# Exploring a minibinder for 3-oxoadipate enol-lactone hydrolase

The target is 3-oxoadipate enol-lactone hydrolase from Actinomycetes: MTPPFVLLHPLGSDRHFWDPVRAALGQHHSIALDLPGHGAAPALPVGTSLAAYSDTVAQQIARLGTPVHLVGISLGGLVAQQLAATRPALVASAYLVDTVPVYPEPMQQMWRDRAHTARTEGLGPLVDPMVAMWFTPELADAGDPRVLQACSTFRATDPEGYARSCDLLAGADVRALLTPDLPPTVVVCGEDDTPPFRDAAEWMARVTGAEPVYWLPGKHACAVEFPDRFAAVLLSAVPA

The starting design is a 74-residue minibinder: MITERDFLEALRRYGRESPEFERDLRDDLADIAGLPALLRRYRSADEAVSMLYYFPTRAGRRAARAHLRREARR

Co-folded model of the target and the binder:
Amino acid sequence: MTPPFVLLHPLGSDRHFWDPVRAALGQHHSIALDLPGHGAAPALPVGTSLAAYSDTVAQQIARLGTPVHLVGISLGGLVAQQLAATRPALVASAYLVDTVPVYPEPMQQMWRDRAHTARTEGLGPLVDPMVAMWFTPELADAGDPRVLQACSTFRATDPEGYARSCDLLAGADVRALLTPDLPPTVVVCGEDDTPPFRDAAEWMARVTGAEPVYWLPGKHACAVEFPDRFAAVLLSAVPA
Amino acid sequence: MITERDFLEALRRYGRESPEFERDLRDDLADIAGLPALLRRYRSADEAVSMLYYFPTRAGRRAARAHLRREARR
């Protein structure tokens, strides 16, 4: 049996983030999951750890009866790092996309501030910053369906689920888990993602032996802005 | 080099639906002495604005700028 791709979305999204990538993957088996507090998945309790998010994904993967190609972007990338390190028997390979093992201190506080905004004002004030971070100006200015879908999903996300995931991001640090002993690992990042993500991509690739980084055109959501190129990375890097 | 004009143009693209952000960032721009030198670490004004805009509070944006200045010195 060929291992399926299991796809983990970024903060403020859901399993449908991956629709353009799944279309590009065609006949290759893929499964997109909702992370806790997103889409149809209930939030986990306040103060829940990254390990708990990883456990929810691990339970779903275990039911497949085969190791998977685990793909995670941003929040999903932290979950993927955790799961690949602690449950390697479930992971045939890991794709770490536009993610970090730890956020710089100012961004840790930024996540706490976004959690506060979500709880007190909802997600509305956070939509424009998301679009600016995720998509190139060309795509956003064109009103592309992928941008519209991202906005619709973001506005529909439960503010408390979003906030609990922000709190998780603020406290997450998986640097000690990343070694060359992980399952086969691929690091992908948008060329125009912000420096913390680009710097982290180089660091993660170096410490896991995954060099070189696969650089894509685009920003934080490069995987869905350029889904054919991203799908090609997934298919070309798959171990036989 | 990224100029103040380039930065303001990029900001207008992001600020159309968030007048609160535009107002706050205009005040922050008054404090951007040395921004062109700092922005040498970034590929475009869009990249720099994206990073700053993602911080929802003025205090957070100030802390982000201070962090970037330290990074620029190496």
């Amino acid at each position: 049996m060929t291992p399926p791709f299991v796809l983990l979305h970024p903060l403020g999204s859901d399993r449908h983030f991956w629709d353009p990538v799944r279309a590009a993957l065609g006949q290759h088996h893929s499964i997109a999951l909702d992370l806790p507090g997103h889409g149809a998945a209930p939030a986990l309790p306040v103060g829940t750890s990254l390990a708990a998010y990883s456990d929810t994904v691990a339970q779903q993967i275990a039911r497949l009866g085969t190791p998977v190609h685990l793909v995670g972007i941003s929040l999903g990338g932290l979950v993927a790092q955790q799961l690949a390190a602690t449950r390697p028997a479930l992971v045939a390979s890991a794709y770490l996309v536009d993610t970090v093992p730890v956020y710089p201190e100012p961004m840790q506080q930024m996540w706490r501030d976004r959690a506060h905004t979500a709880r007190t004002e909802g997600l509305g004030p956070l939509v424009d910053p998301m679009v600016a971070m995720w998509f190139t100006p060309e795509l956003a200015d064109a009103g592309d369906p992928r941008v519209l879908q991202a906005c619709s999903t973001f506005r529909a996300t439960d503010p408390e689920g979003y906030a609990r995931s922000c709190d998780l991001l603020a406290g997450a640090d998986v640097r000690a888990l990343l070694t060359p002993d992980l399952p086969p690992t691929v690091v992908v990042c948008g060329e125009d993602d912000t420096p913390p993500f680009r710097d982290a991509a180089e660091w993660m690739a170096r410490v896991t032996g995954a060099e070189p980084v696969y650089w894509l055109p685009g920003k934080h959501a490069c995987a869905v802005e350029f889904p054919d190129r991203f799908a090609a990375v997934l298919l070309s890097a798959v171990p036989a | 080099m990224i100029t103040e004009r380039d930065f303001l143009e990029a900001l207008r693209r992001y600020g159309r639906e968030s007048p609160e952000f535009e107002r706050d960032l205009r005040d922050d721009l008054a404090d951007i002495a040395g921004l062109p030198a700092l922005l040498r670490r970034y590929r475009s004004a869009d990249e720099a604005v994206s990073m700053l805009y993602y911080f929802p509070t003025r205090a957070g944006r100030r802390a982000a700028r201070a962090h970037l200045r330290r990074e620029a010195r190496r």

The site on the target is mostly helical. Pro106, Met107, Met110 and Met133 offer nonpolar surface, as do Pro129, Pro137 and Pro195. The charged residues include Asp113, Arg114, Asp128, Asp141, Arg155, Arg198 and Lys219.

Every structure and binding outcome here comes from a predictive model, and none is measured. Each mutant is made from, and compared with, the current lead, which at first is the starting design.

## p.Tyr54Met

What happens when methionine replaces Tyr54 in the binder's fourth helix? Predicted affinity rises sharply, and this mutant becomes the current lead. Tyrosine lies against the target's Met110, Trp111, Arg114, Pro129 and Met133. Methionine keeps both methionine contacts and the backbone hydrogen bond to Arg114, suggesting that a flexible nonpolar chain fits better than a broad ring.

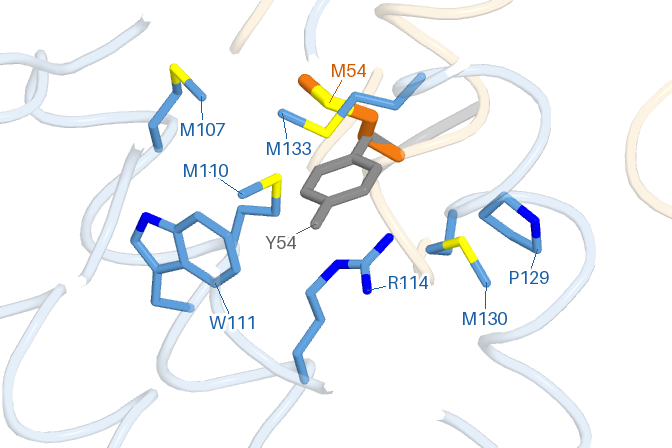
The p.Tyr54Met replacement, with the old side chain gray, the new one orange and target residues, including Met110, Arg114 and Met133, blue. Each close-up shows one of several predicted models, with close polar atoms joined by dashes; only those that persist from model to model count as bonds in the text.

## p.Asp46Glu and p.Phe55Met

How does a longer acid at binder position 46 fare alongside methionine at 55? The pair scores far below the current lead. Beforehand, Asp46 forms a salt bridge with target Lys219, and Phe55 covers target Pro106, Met107 and Met110. The model cannot place the mutant reliably, and neither replacement can be blamed alone.

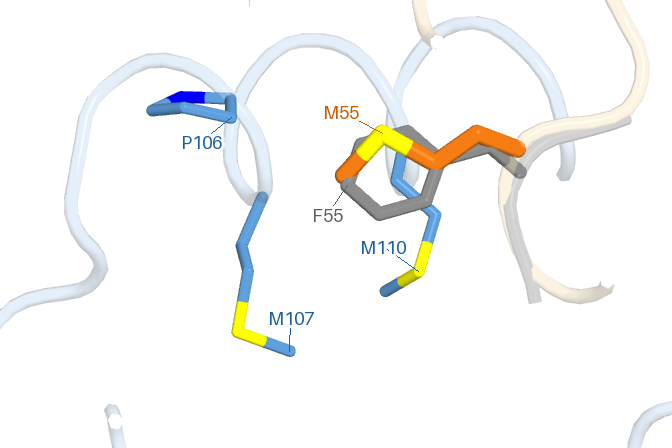
The p.Phe55Met replacement beside target Pro106, Met107 and Met110.

## p.Tyr53Ala

What if Tyr53, in the binder's fourth helix, shrinks to alanine? The mutant is less likely to bind, by the model, and is set aside. Tyrosine reaches target Asp128 and Pro129, while alanine touches only Pro129. The lost coverage may be the cost, although contacts also shift elsewhere.

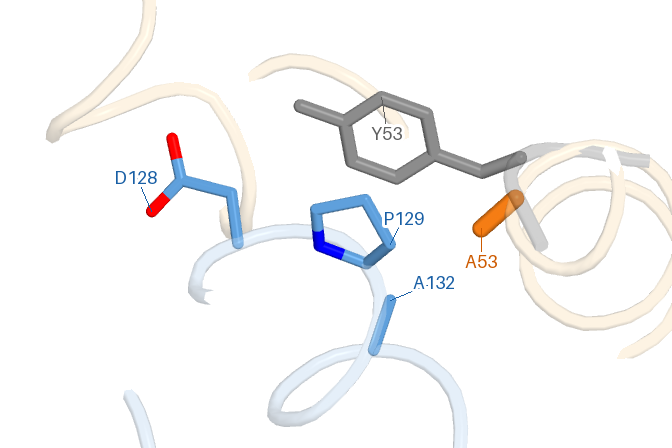
The p.Tyr53Ala replacement near target Asp128, Pro129 and Ala132.

## p.Tyr53Ala and p.Ala64Leu

How does the same alanine do when paired with leucine at 64, in the binder's fifth helix? Together they score above the current lead, and both are carried forward. Ala53 again touches only target Pro129, while binder Tyr14 gains a contact with target Val131 and binder Arg16 a backbone hydrogen bond to target Asp128.

Comparison with the previous mutant points to Leu64 as the difference, at least alongside Ala53. Its target contacts do not explain why, since position 64 only grazes Pro106 with either side chain.

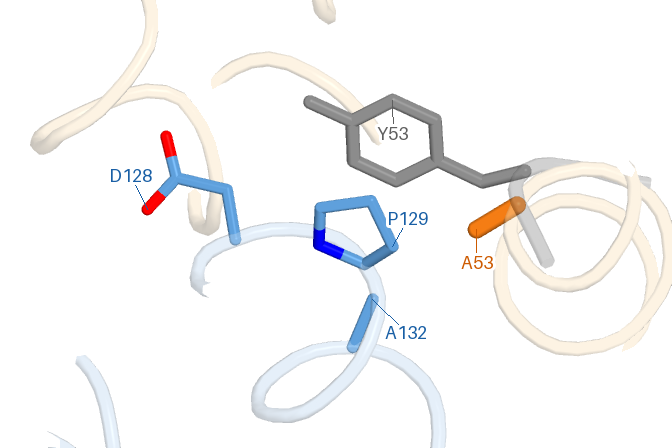
The p.Tyr53Ala replacement in the double mutant, with target Asp128, Pro129 and Ala132.

## p.Glu17Arg

What does reversing the charge of binder loop residue Glu17 do? Predicted affinity falls. In the current lead, glutamate rests on target Val127 and Asp128 and forms a salt bridge with Arg155. Arginine cannot pair with that positive partner and only brushes target Asp128 and Ala140, which plausibly explains the drop.

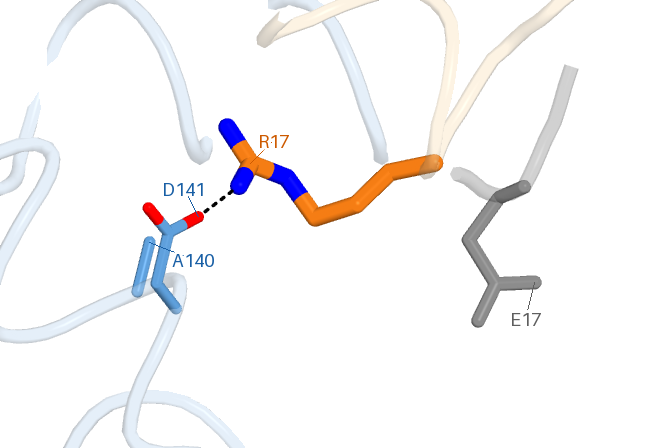
The p.Glu17Arg replacement near target Ala140 and Asp141, with the old binder overlaid on the new pose.

## p.Met54Ser

Does a small, polar serine suit binder position 54? This mutant scores below the current lead, where Met54 sits against target Met107 and Met133. Serine preserves the backbone hydrogen bond to target Arg114 but reaches neither methionine, so nonpolar packing appears to matter here.

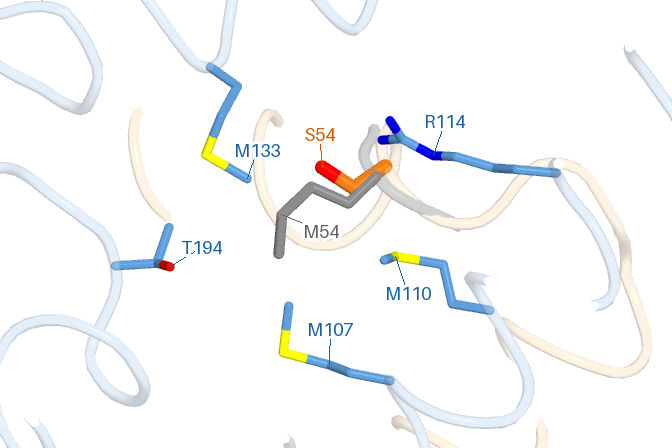
The p.Met54Ser replacement among target Met107, Met110, Arg114 and Met133.

## p.Phe55Leu

Can leucine stand in for Phe55, in the loop after the binder's fourth helix? By the model, binding becomes far less likely. Phenylalanine spans target Pro106, Met107 and Met110, whereas the mutant has no dependable placement to inspect. Aromatic rings pack well against proline and methionine, and a smaller, branched side chain may be unable to match that.

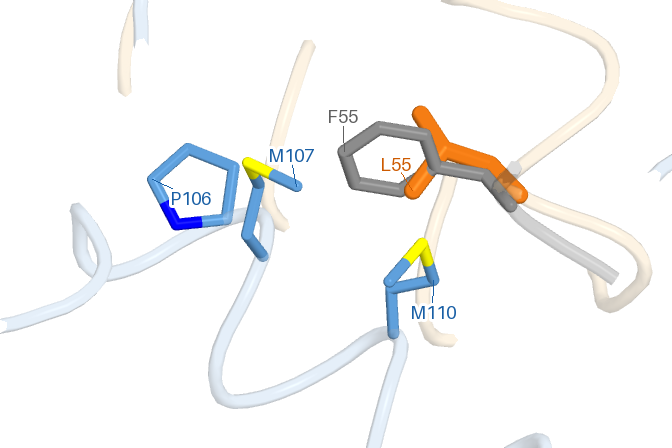
The p.Phe55Leu replacement with target Pro106, Met107 and Met110.

## p.Tyr14Leu

How about leucine for Tyr14 in the binder's first helix? The result scores below the current lead. Tyrosine contacts target Val131, Ala132, Pro137 and Ala140 and hydrogen-bonds to Lys219. Leucine meets target Asp128 instead, and probably suffers from having neither the ring's reach nor its hydroxyl.

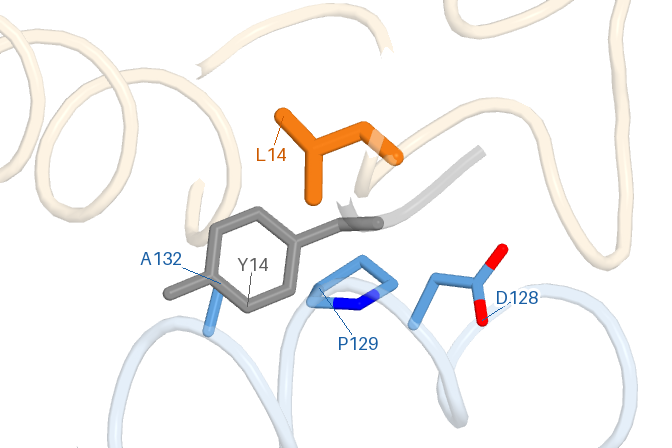
The p.Tyr14Leu replacement near target Asp128, Pro129 and Ala132, with the old binder overlaid on the new pose.

## p.Pro56Lys

What follows when binder loop residue Pro56 becomes lysine? Predicted affinity falls steeply. Proline nestles against target Asp113 and Arg114, while lysine leaves them and just skims Pro125 and Leu126. Proline's rigidity may hold the loop in shape, and a positive charge may be unwelcome near Arg114.

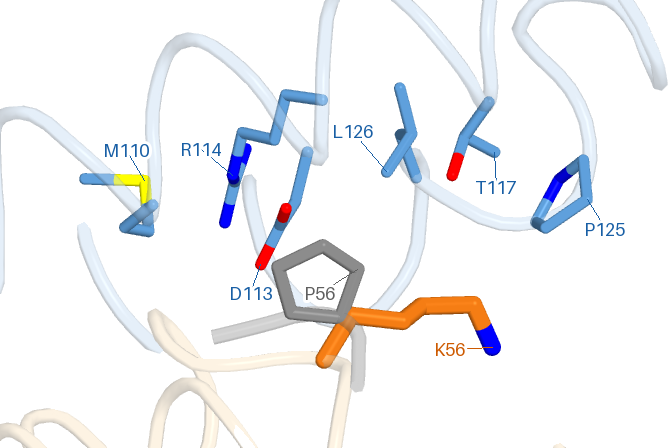
The p.Pro56Lys replacement with target Asp113, Arg114, Pro125 and Leu126.

## p.Arg13Pro and p.Thr57Ile

What comes of proline at 13 in the binder's first helix, plus isoleucine at loop position 57? The model finds this mutant much less likely to bind. Position 13 still touches target Pro137 but loses its salt bridge to Asp141. Position 57 gives up a hydrogen bond to target Asp113 and keeps no consistent contact. Either loss could matter, as could proline's tendency to disturb helices.

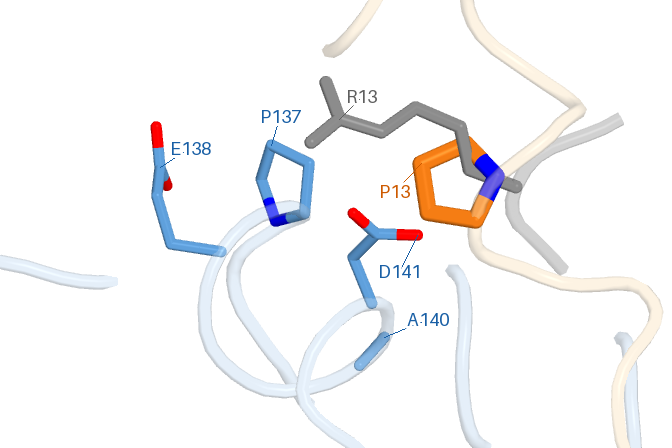
The p.Arg13Pro replacement beside target Pro137, Glu138, Ala140 and Asp141.

## p.Ala53Tyr and p.Pro56Leu

What if the binder regains Tyr53 and takes leucine at 56? The combination scores far below the current lead. Tyrosine recovers its contact with target Asp128, but leucine has no lasting hold on the target, where proline meets Asp113 and Arg114. That fits a preference for Pro56, though the two effects cannot be separated.

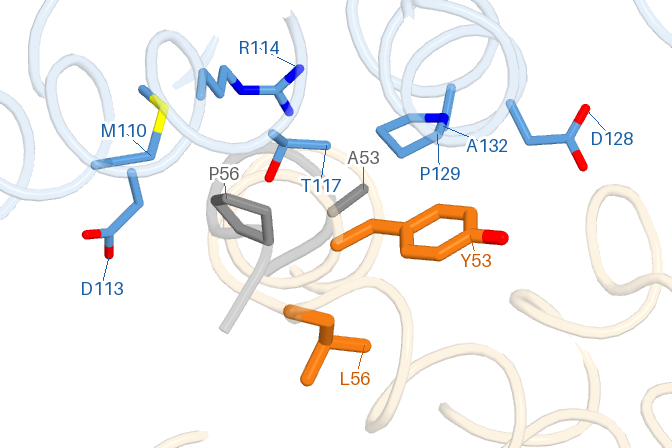
The p.Ala53Tyr and p.Pro56Leu replacements with target Asp113, Arg114, Asp128 and Pro129.

## p.Phe55Ser and p.His67Ser

How does the binder respond to serine at both 55 and 67? There is a large fall in predicted affinity. Ser55 retains target Met110 but loses Pro106 and Met107, and Ser67 scarcely reaches Pro106, which histidine leans on. Uncovering this nonpolar patch is a likely cause, with each replacement's share unknown.

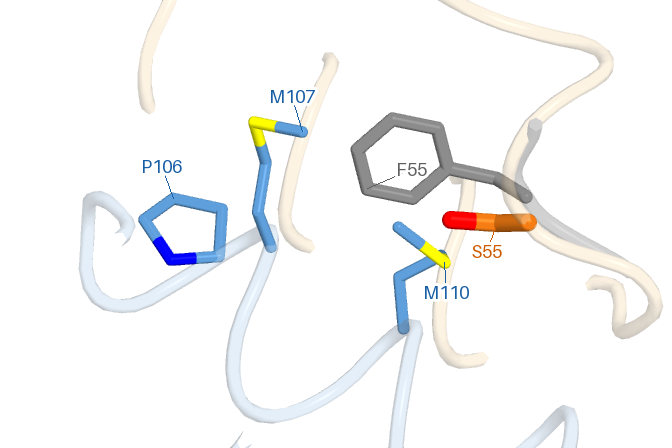
The p.Phe55Ser replacement facing target Pro106, Met107 and Met110.

## p.Glu17Phe

Would phenylalanine serve in place of the binder's Glu17? It leaves the design less likely to bind, by the model. The ring finds target Asp128, Pro129 and Ala132, but the salt bridge to Arg155 and the backbone hydrogen bond to Asp128 disappear. As with arginine here, losing those polar links seems costly.

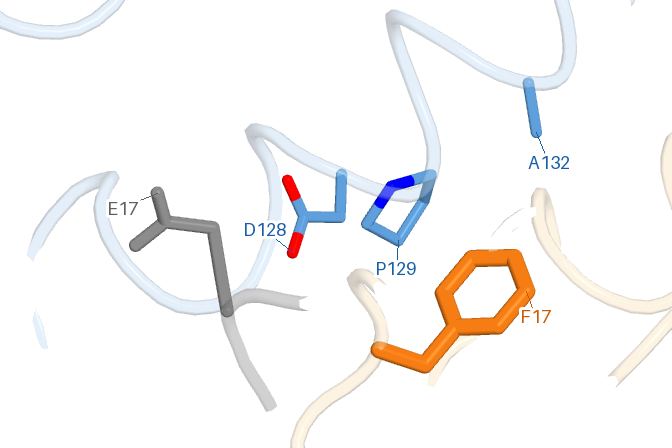
The p.Glu17Phe replacement near target Asp128, Pro129 and Ala132, with the old binder overlaid on the new pose.

## p.Asp46Gln

What is the effect of neutral glutamine at Asp46 in the binder's fourth helix? Predicted affinity falls a long way. The contact with target Pro137 survives, but the salt bridge to Lys219 does not. The charge pair is probably important, although glutamine's extra length could also contribute.

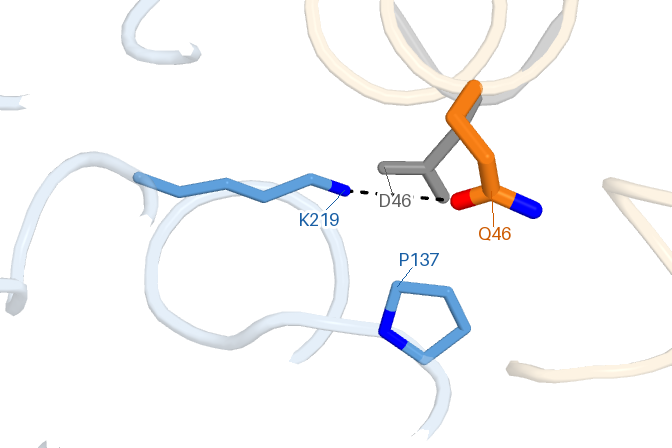
The p.Asp46Gln replacement with target Pro137 and Lys219.

## p.Gly15Ala

Does it matter if binder loop residue Gly15 becomes alanine? The mutant scores above the current lead and takes its place. Both residues make only glancing contact with target Asp128, though binder Met54 now picks up target Met110. Alanine may steady the loop by restricting its backbone, but the local contacts offer no direct explanation.

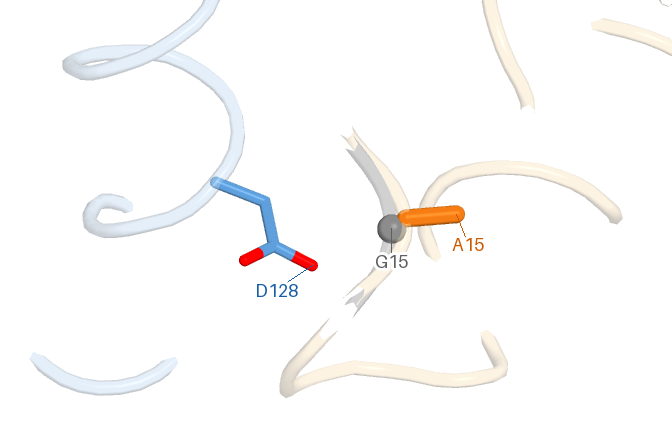
The p.Gly15Ala replacement next to target Asp128.

## p.His67Asn

How does asparagine compare with His67 in the binder's fifth helix? Predicted affinity is essentially unchanged, and the current lead keeps histidine. Both side chains rest on target Pro106, suggesting that this contact does not require a ring.

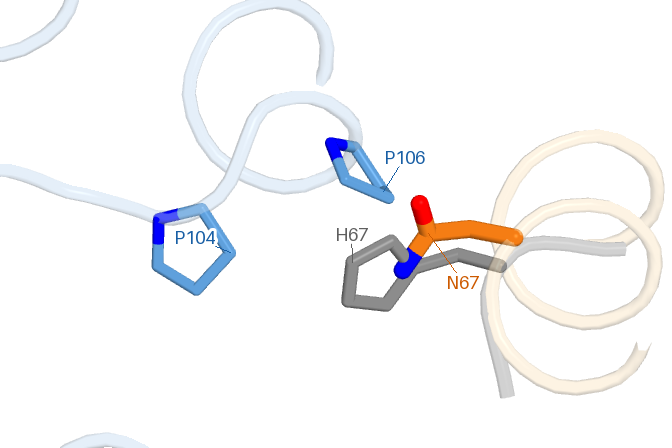
The p.His67Asn replacement near target Pro104 and Pro106.

## The design with p.Gly15Ala, p.Tyr53Ala, p.Tyr54Met and p.Ala64Leu

The best design of the series carries these four replacements: MITERDFLEALRRYARESPEFERDLRDDLADIAGLPALLRRYRSADEAVSMLAMFPTRAGRRALRAHLRREARR

It scores far above the starting design, and the model is confident about its interface.

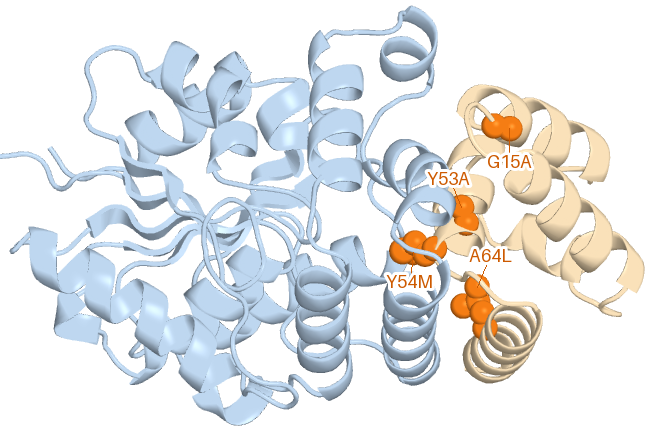
The whole final complex, with the target pale blue, the binder pale orange and side chains that differ from the start as orange spheres.

## What this target wants from a binder

The predictions favor closely fitted nonpolar side chains on the target's methionine-rich patch. At binder position 54, methionine does better than bulky tyrosine or small serine. Phenylalanine is preferred at 55, over target Pro106, Met107 and Met110, and proline at 56, against target Asp113 and Arg114. Every mutant that changes Phe55 or Pro56 scores far lower.

Elsewhere, the predictions favor matched polar partners: binder Asp46 and Tyr14 for target Lys219, and binder Glu17 for target Arg155. Binder Arg13 and Thr57 pair with target Asp141 and Asp113 respectively and look worth keeping, though they are only tested together.

At the binder's margins, the model prefers Ala15, and Ala53 when Leu64 accompanies it, while position 67 accepts histidine or asparagine. The changes it disfavors are removing the acids at 17 and 46, trading the rings at 14 and 55 for leucine, putting serine at 54 and replacing the proline at 56.